The starting design is an antibody Fv that sits across helices, strands and loops of ribosome-binding factor A from Pseudomonadota.

Target sequence: MAKESSRTYRVADQIQRELADILRSGVKDPRLPEMVTISDVSVSRDLSVATIYFTLVDKERRQDADFVLNRAAGFIRTELSRRIQLRSVPQLRFRYDDSIEKGEHIESLIQSALESDRYSRN

Starting design: VH: EVKLLESGPGLVAPSESLSITCTISGFKMSSSLFSWIRQPPGKGLEWLGVILTSGYTDFNSLFKSRLSITRDNSKSQVFLEMDSLQTDDTAMYYCAKIRGSNSREYWGQGTSVTVSS VL: EIVMTQSPKFMSTSIGDRVNITCKATQNVSFFVTWYQQKPGQSPQALIFLADDRFTGVPARFTGSGSGTDFTLTINNVKSEDLADYFCLQDSDNEFTFGSGTKLEIK

Predicted structure:
Amino acid sequence: MAKESSRTYRVADQIQRELADILRSGVKDPRLPEMVTISDVSVSRDLSVATIYFTLVDKERRQDADFVLNRAAGFIRTELSRRIQLRSVPQLRFRYDDSIEKGEHIESLIQSALESDRYSRN
Amino acid sequence: EVKLLESGPGLVAPSESLSITCTISGFKMSSSLFSWIRQPPGKGLEWLGVILTSGYTDFNSLFKSRLSITRDNSKSQVFLEMDSLQTDDTAMYYCAKIRGSNSREYWGQGTSVTVSS
Amino acid sequence: EIVMTQSPKFMSTSIGDRVNITCKATQNVSFFVTWYQQKPGQSPQALIFLADDRFTGVPARFTGSGSGTDFTLTINNVKSEDLADYFCLQDSDNEFTFGSGTKLEIK
């Protein structure tokens, strides 16, 4: 149990490091937005699938990044296989990480509620 | 309500050009990707191409030399242009808002194009 | 070119049955398969993306499975409104190809 959990975290961490390098130097696609950052990697228990979470500064182009990265996943996986000493490299899928936007939305709702309460007291 | 509506010429003579306009309403198209797909009568679907938010395009290699896809966010429109039509280009033509992450796809009702002399 | 071989071409089934529709790719397409439903006289509607993820609003009785070259759309507890043509699409690279389709009839 602890051993299996530790292995998946080590694999995820190694994938995250290598993908950061691959995206910086290896993917030369003008359709890909600049400033794509890998925010997290989640690997399935059997190490067959890795979900790669990413962020970018220009949120309006998140769908461009999703499209380009997932269509390049096979190429990226091939590059990853040359850098990681695993018997089988997981299949890759990319997901936009919207956790920051969700946090900002919740704070906005709180501020609106506080402003409304302030006016109501008058 | 999200709507996509294709508008095209209906009938085109062989060797002529096709222009189809997809008019979008009910959402902000500036952050959305769009595809064009066609369906010949009684047959399956053929993907023609996609246009990204940046304006970059990618096309089915079989049609690439004859296709142009553009967008005008201020008019809420996406355009398909196809040159040198032949009778086997007869089909229903669709525009679609394709998914980013797990958002829903939306397809237009399609516009019929017949290539006949 | 990646060819998607879809089967069966035609299927007749009863309400409440379980139906499997398969697509086989000539090359490894990873998870990049989308399943579509096209009801008579309508435009296609997307059901499943990335092989096994349901689009918002799609009933849970539709499930997708597979990776690599073999993919399955499963319809559990078939309902009368499931009468349609079903298509797979691969989009793993620049060679986007649809399967030829499966016509599902309800007895």

All structures and binding effects here are computed estimates, not measurements. Numbering is sequential along each chain. Binder residues are marked heavy or light, and all others belong to the target.

The heavy chain gathers around the target's Gln63, Asp64 and Phe67, while the light chain reaches Asn70, Arg71 and the neighbouring strands. Each variant is compared with the parent sequence, the best design so far.

## Variant 1: heavy 56 and 99, light 31

The swaps are heavy tyrosine 56 to aspartate, heavy arginine 99 to tyrosine and light phenylalanine 31 to leucine. The old residues respectively rest on Pro30 and Arg31, pair with Asp66, and cover Val49 and Gln91. Owing to these swaps, the complex is predicted to weaken, and the parent sequence stands.

The Pro30 and Gln91 packing and the Asp66 salt bridge disappear, although heavy Tyr99 reaches Gln63 and Phe67. The losses probably outweigh the gains, but no swap can be singled out.

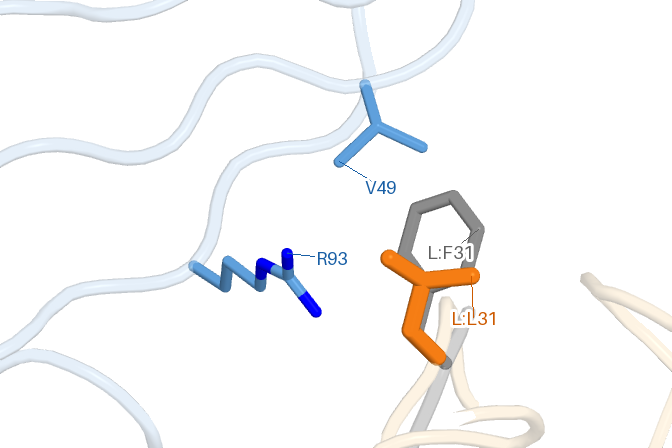
Light phenylalanine 31 to leucine beside target Val49 and Arg93 (blue), with the old side chain (gray) overlaid on the new pose and side chain (orange). In every panel, a dashed line is a polar contact in that particular model; the discussion ignores those that don't recur across predictions.

## Variant 2: heavy 33

Heavy leucine 33 to isoleucine reshapes a residue lying against Gln63, Asp64 and Phe67. Placed in the parent sequence, it shifts predicted binding favorably and is carried forward.

Heavy Ile33 leaves Asp64 but adds a backbone hydrogen bond to Gln63. Heavy Ser30 gains a bond to Glu60 and heavy Ser54 to Asp64, while heavy Asp58 loses Arg71. Branching nearer the backbone may seat the loops better.

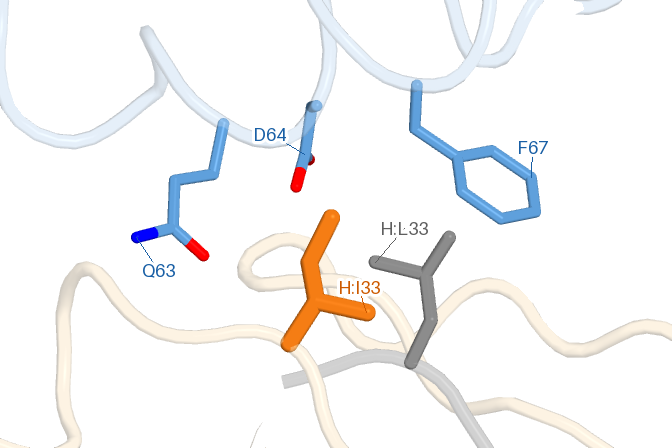
Heavy leucine 33 to isoleucine, with target Gln63, Asp64 and Phe67.

## Variant 3: heavy 104

Heavy arginine 104 to threonine alters a residue without lasting target contact. The variant's predicted affinity is about the same, so the parent sequence stays.

The threonine also stays clear of the target, which may explain the tolerance despite some shifted contacts elsewhere.

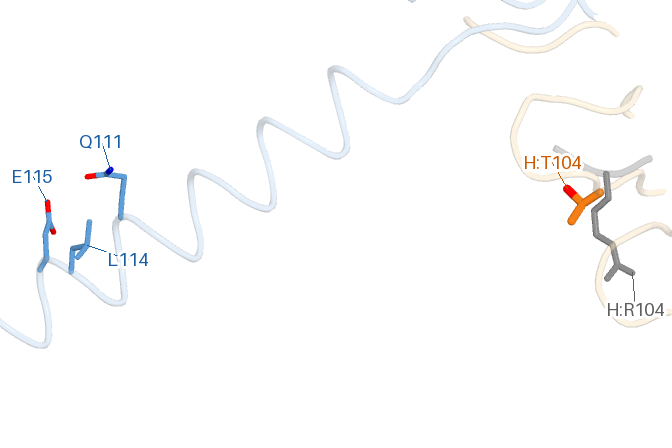
Heavy arginine 104 to threonine, with target Gln111, Leu114 and Glu115.

## Variant 4: heavy 100

Heavy glycine 100 to lysine adds a long side chain where the loop grazes Gln63. Modelled binding is severely impaired, and the swap is dropped.

The lysine only brushes Asp66 and Asn70, while hydrogen bonds to Glu60, Asp64 and Asp66 are lost elsewhere. The loop may need glycine's small size or flexibility.

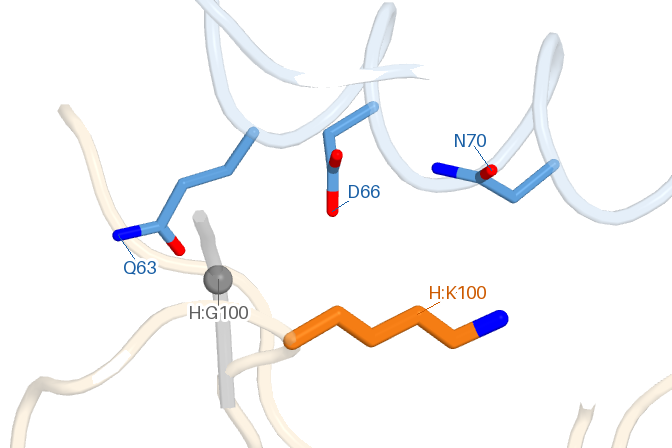
Heavy glycine 100 to lysine, with target Gln63, Asp66 and Asn70.

## Variant 5: heavy 54 and 103, light 53

This variant combines heavy serine 54 to alanine, heavy serine 103 to aspartate and light aspartate 53 to glutamate. The serines hydrogen-bond to Asp64 and Gln63 respectively, and the old aspartate scarcely reaches Arg93. Following these swaps, predicted binding is enhanced, and all are kept.

Heavy Ala54 retains only the backbone bond to Asp64, heavy Asp103 still bonds to Gln63, and light Glu53 forms salt bridges with Arg93 and Arg95. Glutamate's longer reach is a plausible contributor, though untested alone.

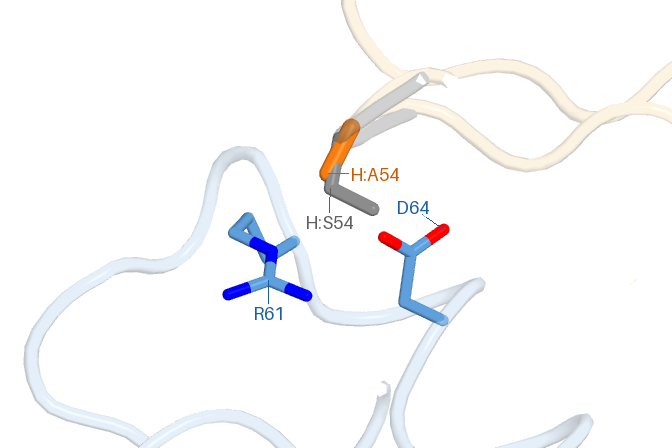
Heavy serine 54 to alanine, with target Arg61 and Asp64.

## Variant 6: light 93

Light aspartate 93 to threonine removes a charge that skims Arg71. With this swap, the modelled complex holds about as before, and the parent sequence stays.

Threonine's contact is equally faint, suggesting that the charge contributes little.

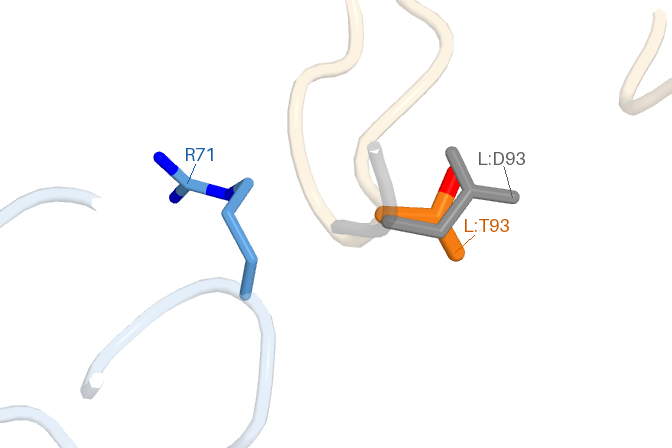
Light aspartate 93 to threonine, with target Arg71.

## Variant 7: heavy 32, light 91

Heavy serine 32 to aspartate accompanies light aspartate 91 to glutamine. Heavy Ser32 grazes Gln63, while light Asp91 holds Arg71 through packing, a salt bridge and a backbone hydrogen bond. Placed in the parent sequence, the swaps leave predicted binding about where it was, and neither is kept.

Heavy Asp32 remains peripheral, and light Gln91 keeps only the backbone bond. The contacts do not explain why losing the salt bridge is tolerated.

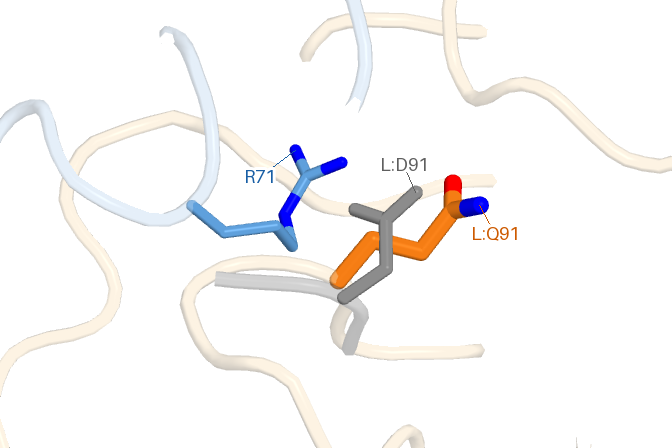
Light aspartate 91 to glutamine, with target Arg71.

## Variant 8: heavy 103, light 94

The swaps are heavy aspartate 103 to glutamate and light asparagine 94 to aspartate. Heavy Asp103 hydrogen-bonds to Gln63, while light Asn94 bonds to Arg31 and leans on Arg71. The variant's computed affinity is higher, and it becomes the parent sequence.

Heavy Glu103 keeps Gln63 and adds a salt bridge to Arg62, while light Asp94 trades its contacts for a salt bridge to Arg31. Better charge pairing probably helps, through either swap or both.

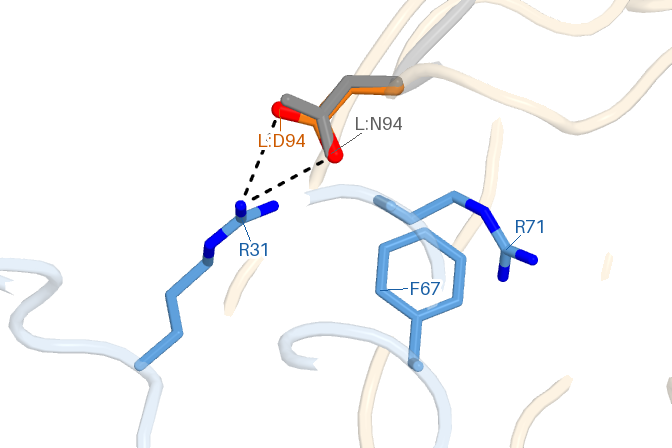
Light asparagine 94 to aspartate, with target Arg31, Phe67 and Arg71.

## Variant 9: heavy 53, 54 and 101

Heavy threonine 53 to isoleucine joins heavy alanine 54 to threonine and heavy serine 101 to isoleucine. The first two positions hydrogen-bond to Asp64, and the serine to Gln63, Asp66 and the Tyr96 backbone. Predicted binding is greatly impaired, so all are discarded.

Heavy Ile53 and heavy Thr54 meet Arg61 but give up bonds to Asp64, and heavy Ile101 merely brushes Asp66. Together, the bulkier side chains probably dismantle a polar network.

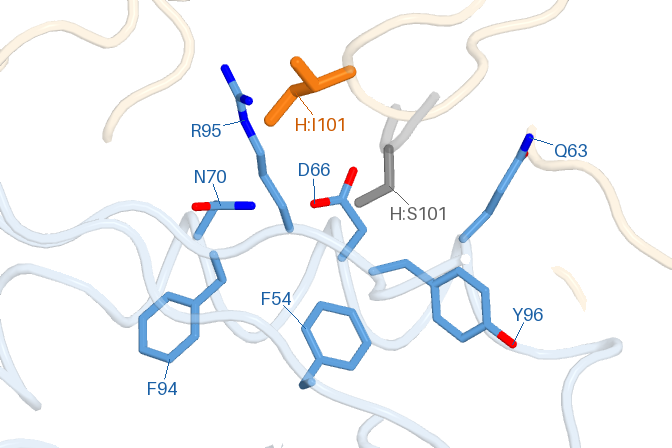
Heavy serine 101 to isoleucine, with target residues including Gln63, Asp66, Arg95 and Tyr96.

## Variant 10: heavy 30, light 93

Heavy serine 30 to arginine replaces a hydrogen-bond partner of Glu60, and light aspartate 93 to histidine alters a glancing contact with Arg71. Following these swaps, expected binding is essentially unaltered, and neither is adopted.

Heavy Arg30 forms a salt bridge with Glu60, while light His93 remains marginal. One polar contact seemingly substitutes for another.

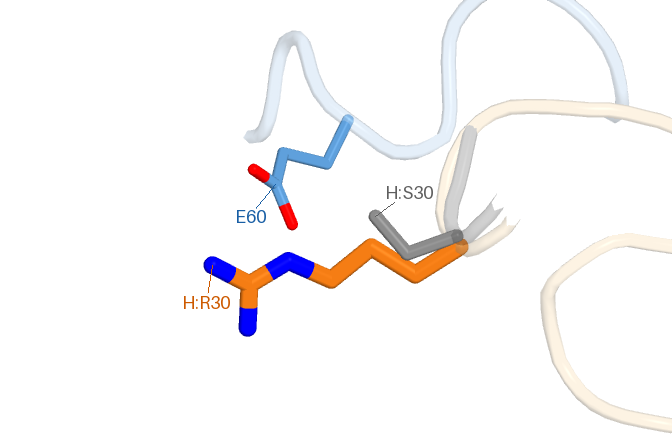
Heavy serine 30 to arginine, with target Glu60.

## Variant 11: heavy 56, light 31 and 32

The swaps are heavy tyrosine 56 to valine, light phenylalanine 31 to leucine and light phenylalanine 32 to isoleucine. The first ring contacts Pro30 and Arg31, the second Val49 and Gln91 through Arg93, and the third Asn70 and Ala73. Owing to these swaps, the modelled complex weakens, and the parent sequence stands.

Heavy Val56 loses Pro30, light Leu31 keeps its partners, and light Ile32 exchanges Ala73 for Arg93. Smaller side chains may fit less closely, though their separate effects are unknown.

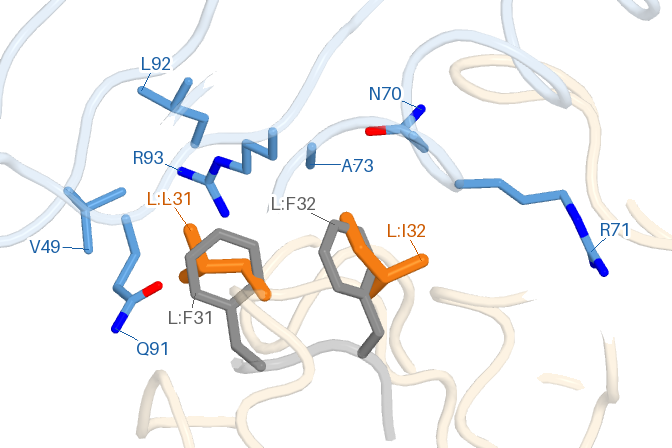
Light phenylalanines 31 to leucine and 32 to isoleucine, with target residues including Val49, Asn70, Ala73 and Arg93.

## Variant 12: light 93

Light aspartate 93 to asparagine neutralizes the residue grazing Arg71. Placed in the parent sequence, it leaves computed binding roughly unchanged and is not kept.

Asparagine hardly engages Arg71, like threonine and histidine before it, so this position appears permissive.

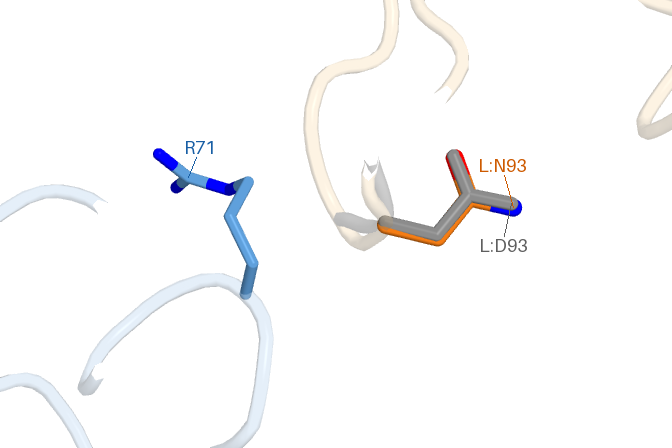
Light aspartate 93 to asparagine, with target Arg71.

## Variant 13: heavy 100, light 32

Heavy glycine 100 to lysine is paired with light phenylalanine 32 to isoleucine. The glycine skims Gln63 and Asp66, and the ring covers Asn70 and Ala73. The variant's predicted affinity is far lower, and it is set aside.

The lysine only brushes Asp66 and Phe67, the isoleucine loses Ala73, and heavy Ser101 loses its bonds to Asp66. Lysine probably disturbs the loop as in variant 4, though the light swap may contribute.

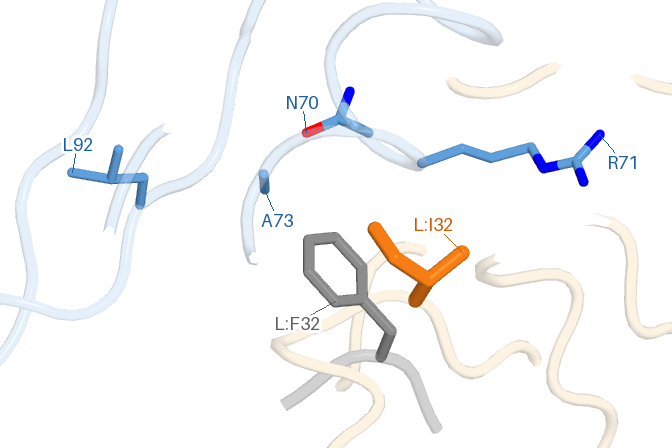
Light phenylalanine 32 to isoleucine, with target Asn70, Arg71, Ala73 and Leu92.

## Variant 14: light 31

Light phenylalanine 31 to proline replaces the ring lying across Val49, Gln91, Leu92 and Arg93. Modelled binding is sharply impaired, and the parent sequence stays.

Proline keeps only Arg93, and heavy-chain contacts with Pro30, Glu60 and Phe67 also suffer. Lost surface and a constrained backbone may shift the whole Fv.

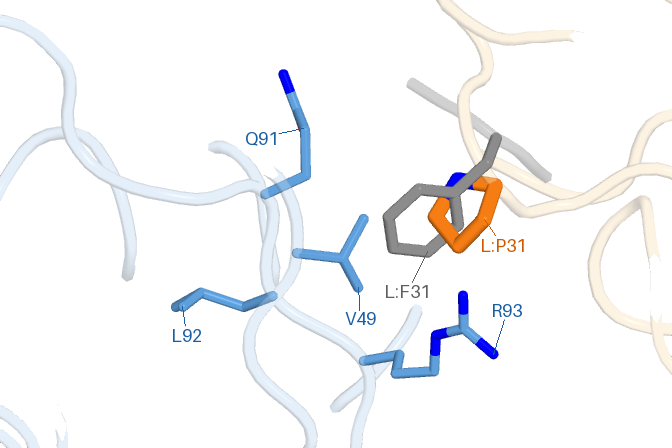
Light phenylalanine 31 to proline, with target Val49, Gln91, Leu92 and Arg93.

## The resulting design

The best design is variant 8, which inherits the swaps of variants 2 and 5. It is predicted to bind far better than the start, with a confidently modelled interface.

Final design: VH: EVKLLESGPGLVAPSESLSITCTISGFKMSSSIFSWIRQPPGKGLEWLGVILTAGYTDFNSLFKSRLSITRDNSKSQVFLEMDSLQTDDTAMYYCAKIRGSNEREYWGQGTSVTVSS VL: EIVMTQSPKFMSTSIGDRVNITCKATQNVSFFVTWYQQKPGQSPQALIFLADERFTGVPARFTGSGSGTDFTLTINNVKSEDLADYFCLQDSDDEFTFGSGTKLEIK

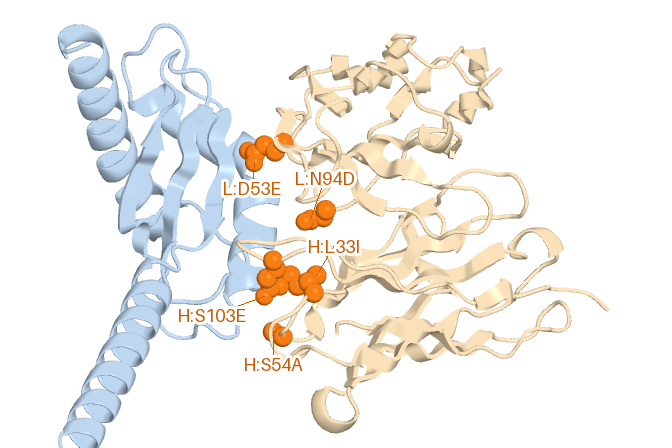
The final complex, with the target pale blue, the binder pale orange and side chains changed from the start as orange spheres.

The predictions favor hydrophobic side chains around target Phe67, supplied by heavy Ile33, heavy Val50, heavy Leu52 and light Phe96. They favor a broad ring at light 31 and, on evidence from combined swaps, aromatics at heavy 56 and light 32 and small hydroxyl side chains at heavy 53 and 101, facing Asp64 and Asp66. Acids that reach target arginines also accompany the predicted gains: light Glu53 for Arg93, light Asp94 for Arg31 and heavy Glu103 for Arg62.

Light 93 and heavy 104 tolerate the swaps tried without predicted benefit. The predictions disfavor lysine in place of heavy Gly100, proline at light 31, and added bulk across the heavy chain's hydrogen-bond network.